# Tuning a nanobody against an LprI-like protein

The target was a protein from Acetobacteraceae that contains a lysozyme inhibitor LprI-like N-terminal domain. The binding site combined a helical stretch, where small residues lie among positively charged ones, with a proline-rich loop.

Target sequence: MQIQTVFLLGAASVLCSVPARAADKCPGLTTPEIVACQKQGLDKAQKELERYSAAAEGRIRKSADPEHALADFHAAQQYWKQYQKAECNAAYAAWSDGTIRSSMALACMLRLTHSRTMDIWQMWLTYPDSTPPTLPKPVFINEG

Starting nanobody: EVQLVESGGGLVQAGGSLRLSCVASGITLDDNILAWYRQPPGNERDWVATIFEDEAFYADSVKGRFTVSRDNAKNTLYLQMNSLEPEDTATYYCWDDDRKIWGQGTLVTVSS

The two are predicted to dock like this:
Amino acid sequence: MQIQTVFLLGAASVLCSVPARAADKCPGLTTPEIVACQKQGLDKAQKELERYSAAAEGRIRKSADPEHALADFHAAQQYWKQYQKAECNAAYAAWSDGTIRSSMALACMLRLTHSRTMDIWQMWLTYPDSTPPTLPKPVFINEG
Amino acid sequence: EVQLVESGGGLVQAGGSLRLSCVASGITLDDNILAWYRQPPGNERDWVATIFEDEAFYADSVKGRFTVSRDNAKNTLYLQMNSLEPEDTATYYCWDDDRKIWGQGTLVTVSS
Repeated sequence: MQIQTVFLLGAASVLCSVPARAADKCPGLTTPEIVACQKQGLDKAQKELERYSAAAEGRIRKSADPEHALADFHAAQQYWKQYQKAECNAAYAAWSDGTIRSSMALACMLRLTHSRTMDIWQMWLTYPDSTPPTLPKPVFINEG
Repeated sequence: EVQLVESGGGLVQAGGSLRLSCVASGITLDDNILAWYRQPPGNERDWVATIFEDEAFYADSVKGRFTVSRDNAKNTLYLQMNSLEPEDTATYYCWDDDRKIWGQGTLVTVSS
């Protein structure tokens, strides 16, 4: 039937698995060197999250009810850290190879740190009109 | 009445330096998120730098060349601009995020 032929032409694009990406930003290195490179990238991402979080807190201090809003923002950060730890521990435990486990966990932590920084920026550090945001939209490349 | 007044713009040669000031009246700049924006001729207003307490943020195009600072005793925001390039030519505006107000702008022209 021609439907399966058309689907297989479309599915040929879908049948191609995306190559594993855990080491793409730290290429051509041994596993220990990849892990060291990923740790450097994570350190940069965590510092960026701290900078954006501090700016968000500054805006929250100027809100209508800053005590409650700050308390809930801090609680959200604490729950997010717990979520990140649990999620990335599960990724670590899911891999049987001890050498690749660290790379998988670091990639998980980097992705979640980037996502959290983007969420904070979008929620707290933008304007409802066309005014350019006072801090730039976070841009993260898995290169350290 | 609440005002932000920029000053310190002018004509400067490439590689030169300039220091912009933004003096606030009618408000206190303490703890505000304060920023510099610029509008190149014929273009939209772009973000340049932000200061919040002791933290500074910079656009990639100015990082390492520009320094934002404030003096709360003088109620003044500063932008130190070094290693100026012709593409830095713009009207520079200060912005107070708390009050959502702009200054009038000060023109910086960098000649080659």

The helical part of the site ran from target Arg51 to Lys62, and the loop part from Tyr127 to Pro136. Each step tried a binder mutation on the best design so far. All structures and binding effects described here were predicted by computation, not measured.

1. According to the model, T50Q likely diminished binding. Binder Thr50, in the CDR2 loop, had donated or accepted a hydrogen bond at the backbone of target Thr134. With glutamine there, the complex could not be modelled reliably, so it is only an inference that the longer side chain did not fit. Thr50 stayed.

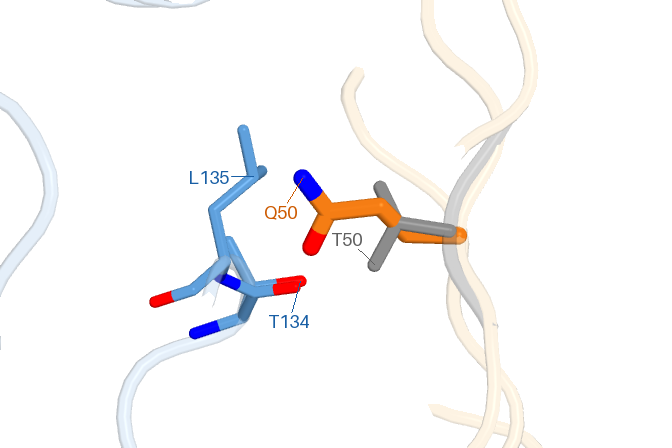
T50Q overlaid on the earlier pose, with the old side chain in gray, the new one in orange, and target Thr134 and Leu135 in blue. Only one of the repeated predictions is pictured each time, with dashes for its possible hydrogen bonds; the text goes by what most predictions agree on, which may be fewer bonds.

2. Introducing E55M into CDR2 left predicted affinity about the same. The binder's glutamate had only grazed target Arg51, whereas methionine rested against both Arg51 and Ala54. The extra contact brought no clear benefit, and the mutation was not kept.

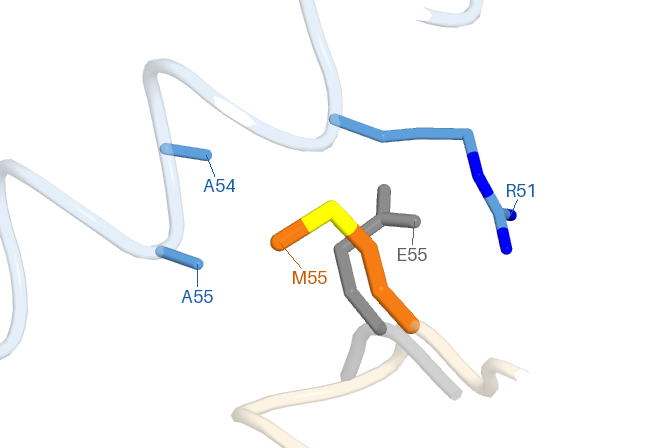
E55M beside target Arg51, Ala54 and Ala55.

3. The predicted consequence of W95F, in CDR3, was roughly preserved binding. Binder Trp95 had leaned on target Tyr127 and hydrogen-bonded to it. Phenylalanine cannot make that bond, but its ring lay against both Tyr127 and Thr134, which may have compensated. Trp95 was retained.

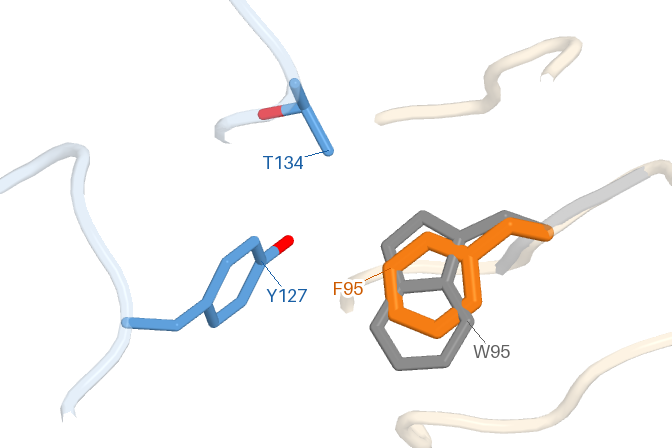
W95F near target Tyr127 and Thr134, with the old binder overlaid on the new pose.

4. From what the model said, N32D in CDR1 likely enhanced binding greatly. Binder Asn32 had hydrogen-bonded to target Lys62, yet the aspartate hardly reached that lysine, so its own contacts did not explain the gain. Elsewhere, binder Ile33 gained contact with Lys62, and binder Phe52 and Asp97 with target Thr134, while framework residues Tyr37 and Trp47 each lost a hydrogen bond to the target loop. Added negative charge may have suited the positive helix. This became the best design so far.

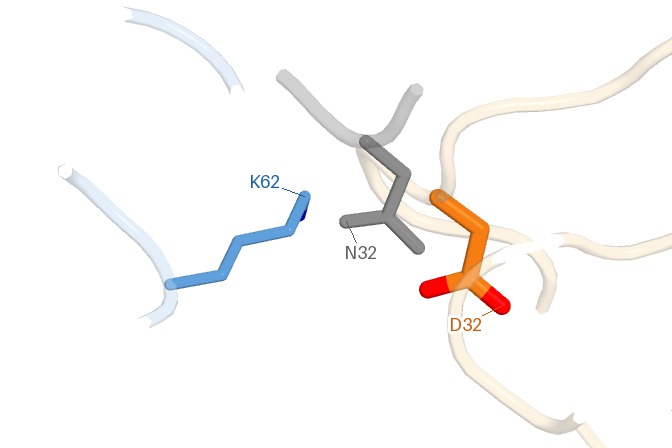
N32D beside target Lys62.

5. Introducing D31S into CDR1 sharply decreased predicted affinity. Binder Asp31 had held target Lys62 through a salt bridge and a backbone hydrogen bond, whereas serine made no lasting contact and the binder shifted. Binder Asp32 picked up a salt bridge to the same lysine, but that apparently could not replace the original arrangement. Asp31 stayed.

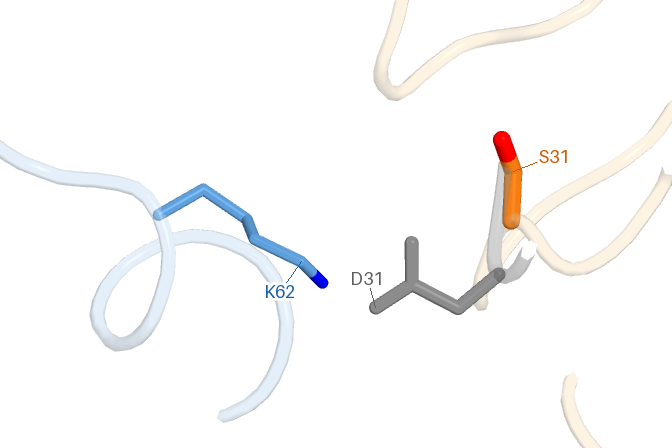
D31S beside target Lys62.

6. The modelled consequence of D97E, in CDR3, was strengthened binding. Binder Asp97 had contacted and hydrogen-bonded to target Tyr127 and Thr134, but by now lacked its initial salt bridge to target Arg59. Glutamate engaged all three, probably because its extra methylene gave the charge more reach. Binder Lys100 also moved its hydrogen bond from target Tyr127 to Thr131. D97E was carried forward with N32D.

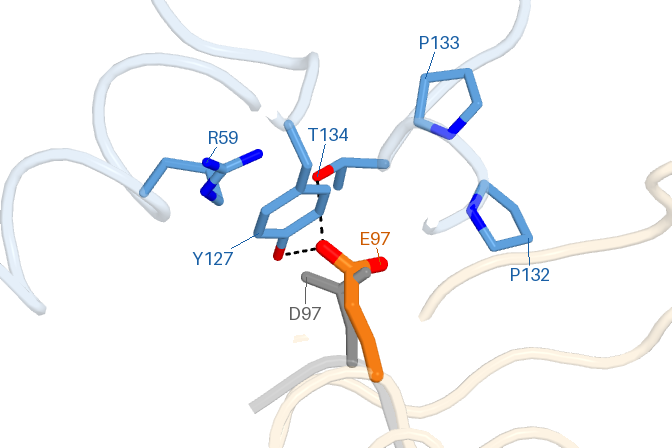
D97E among target Arg59, Tyr127 and Thr134.

7. The model indicated that T50H likely diminished binding severely. Histidine replaced the binder threonine that bonded to the backbone of target Thr134, and no dependable binding geometry emerged. A rigid ring may have been too bulky so close to the loop. The mutation was dropped.

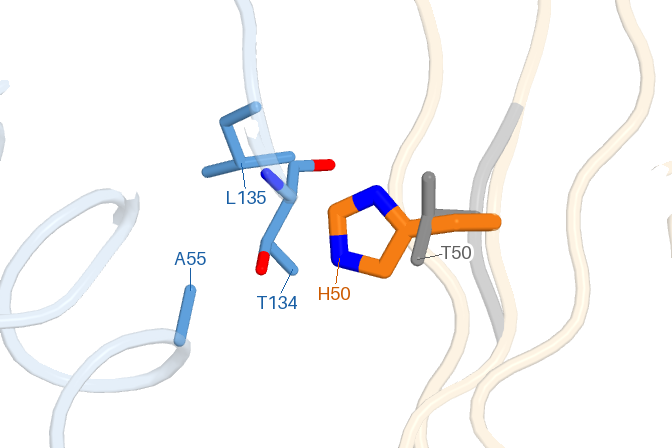
T50H overlaid on the earlier pose, near target Ala55, Thr134 and Leu135.

8. Putting T50L into the binder greatly decreased its computed affinity. Leucine has no hydroxyl to offer the backbone of target Thr134, and the binder's placement was again uncertain. Three larger residues of different chemistry had now fared worse, suggesting that this position suited a small hydrogen-bonding side chain. Thr50 remained.

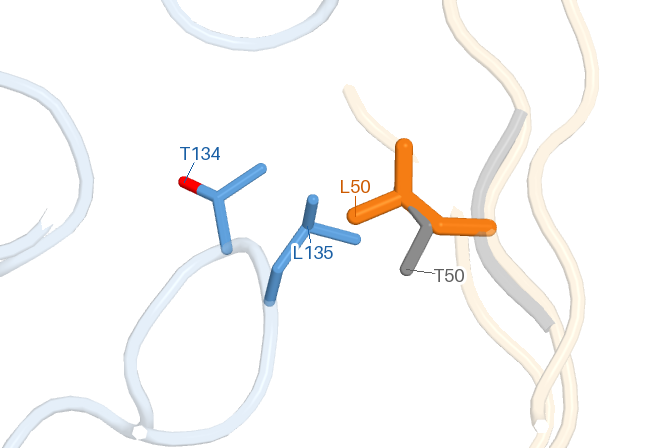
T50L overlaid on the earlier pose, near target Thr134 and Leu135.

9. The predicted result of E97S was much weaker binding. Serine at binder position 97 kept a hydrogen bond to target Tyr127, but lost the packing against it, the salt bridge to Arg59 and the contacts with Thr134. A short, neutral side chain apparently could not link helix and loop, and Glu97 stayed.

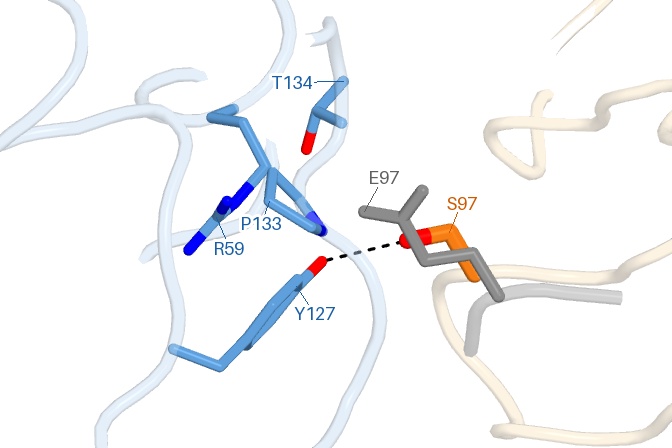
E97S among target Arg59, Tyr127 and Thr134.

10. By the model's account, E97Q likely reduced binding greatly. The binder's glutamine still lay against target Tyr127 and Thr134, but traded its hydrogen bonds to them for one to the backbone of Pro132, and made no salt bridge to Arg59. Since glutamine is about the size of glutamate, this pointed to a need for the carboxylate as well as the length. Glu97 was kept.

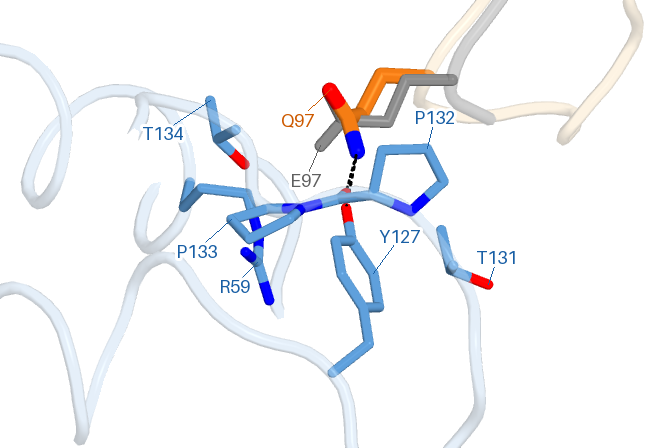
E97Q among target Arg59, Tyr127, Pro132 and Thr134.

11. Introducing I33T into CDR1 steeply lowered predicted affinity. Binder Ile33 had nestled against target Arg59 and Lys62, whose long carbon stems offer nonpolar surface despite their charged tips. Smaller, more polar threonine may have covered them poorly, though there was no trustworthy structure to check. Ile33 stayed.

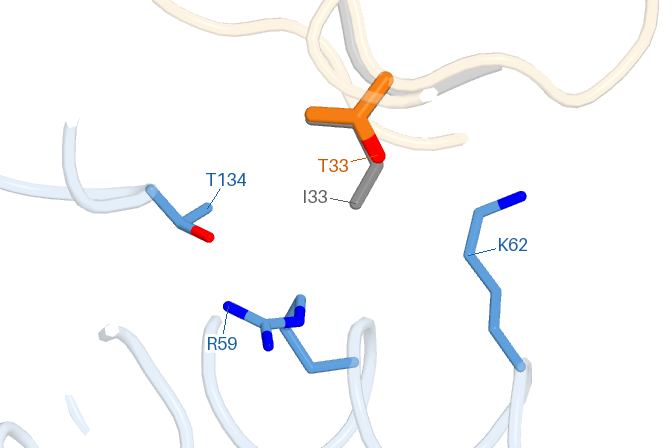
I33T overlaid on the earlier pose, near target Arg59, Lys62 and Thr134.

12. The computed consequence of F57L, in CDR2, was greatly weakened binding. Binder Phe57 had spanned target Arg51, Ala54 and Ala55 on the helix and Leu135 on the loop. Leucine reached only Arg51, suggesting that the broad ring was needed to fill this junction. A new hydrogen bond from binder Tyr37 to the backbone of target Pro133 did not make up the loss, and Phe57 remained.

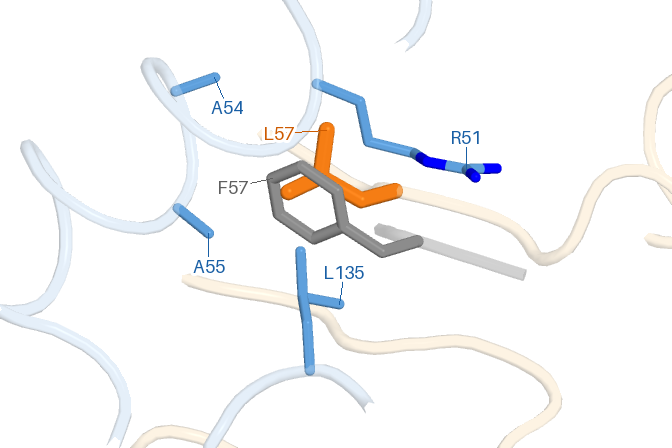
F57L among target Arg51, Ala54, Ala55 and Leu135.

13. According to the model, W95I likely diminished binding sharply. By this stage binder Trp95 rested on target Pro132, and the isoleucine variant could not be placed with confidence. Phenylalanine had been tolerated in an earlier design, so a flat aromatic face, a good partner for proline, may have been what mattered. Trp95 stayed.

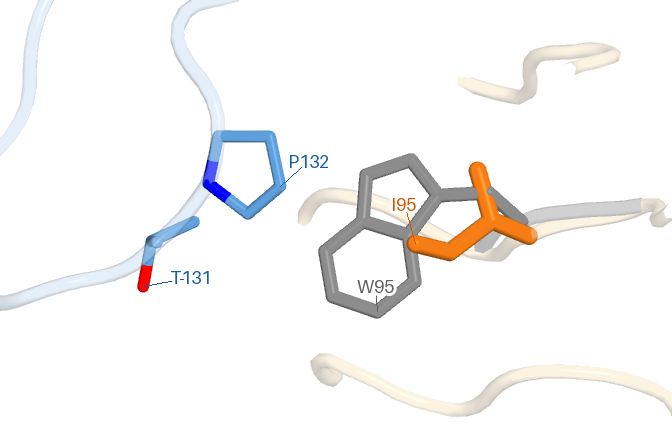
W95I overlaid on the earlier pose, near target Thr131 and Pro132.

14. Introducing F52Y into CDR2 greatly decreased expected affinity. Binder Phe52 had sat against target Ala55, Gly58 and Thr134, and tyrosine yielded no reliable complex. Its added hydroxyl may have found neither room nor a partner against the helix. The mutation was discarded.

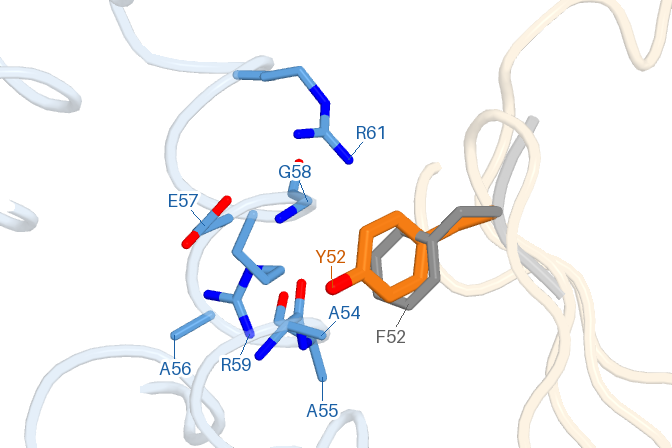
F52Y overlaid on the earlier pose, along target Ala54 to Arg59 and Arg61.

15. The predicted effect of D32Q was much weaker binding. Both side chains at binder position 32 only brushed target Lys62, but other contacts changed. Binder Asp31 lost its salt bridge to that lysine, Thr50 its hydrogen bond to target Thr134, and Phe52 its packing there, although binder Glu53 gained a salt bridge to target Arg61. As in step 4, the aspartate seemed to help indirectly, and it was kept.

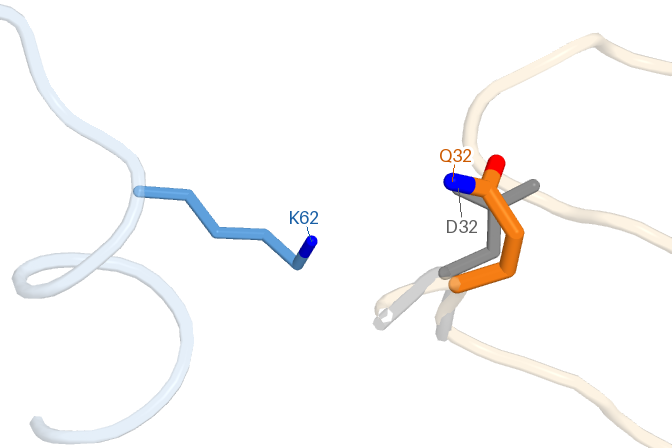
D32Q beside target Lys62.

16. From what the model said, F52I likely enhanced binding. The binder's isoleucine kept the contacts with target Ala55 and Gly58 and gave up Thr134, while binder Glu53 regained the salt bridge to target Arg61 seen at the start. Taken with the tyrosine result, this suggested that a compact nonpolar residue let CDR2 settle better against the helix. F52I was carried forward.

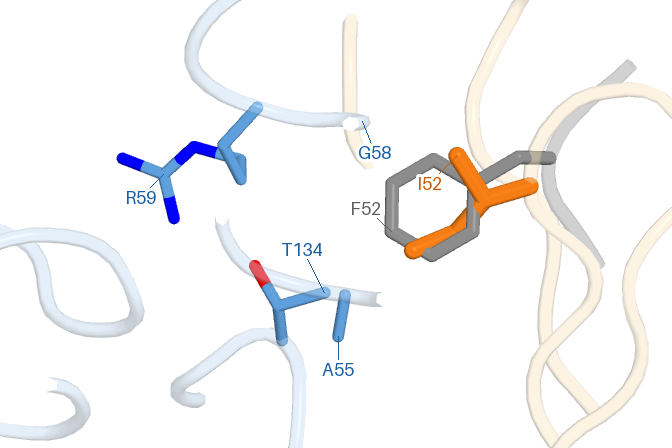
F52I among target Ala55, Gly58, Arg59 and Thr134.

The best design overall was N32D+F52I+D97E, which had a confidently modelled interface and was predicted to bind far better than the starting nanobody.

Final sequence: EVQLVESGGGLVQAGGSLRLSCVASGITLDDDILAWYRQPPGNERDWVATIIEDEAFYADSVKGRFTVSRDNAKNTLYLQMNSLEPEDTATYYCWDEDRKIWGQGTLVTVSS

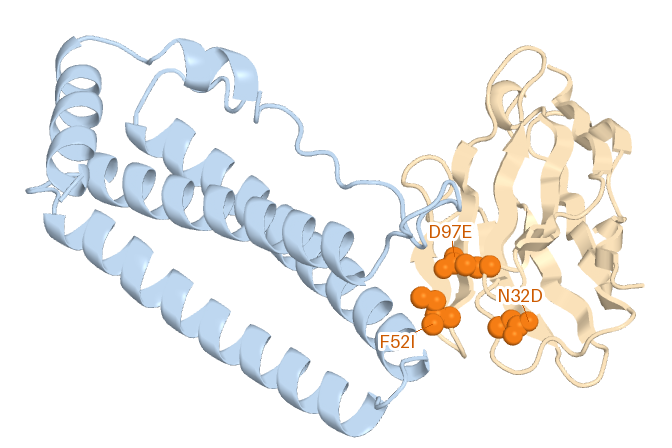
The whole final complex, with the target in pale blue, the binder in pale orange and the side chains of N32D+F52I+D97E as orange spheres.

Against this target, the predictions favored acidic binder residues facing the positive helix. Asp31 and Asp98 paired with target Lys62, Glu53 paired with Arg61, and Asp32 was preferred despite making little contact. Binder position 97 needed both the length and the charge of glutamate to join target Arg59 to Tyr127 and Thr134.

They also favored closely fitted side chains among those charges: binder Ile33 against target Arg59 and Lys62, compact Ile52 over target Ala55 and Gly58, aromatic rings at binder positions 57 and 95, and small, polar Thr50 against the loop backbone. The changes to avoid in the binder, by these predictions, were enlarging position 50, placing tyrosine at 52 or threonine at 33, swapping the rings at 57 or 95 for branched aliphatic chains, and removing the negative charge at 31, 32 or 97.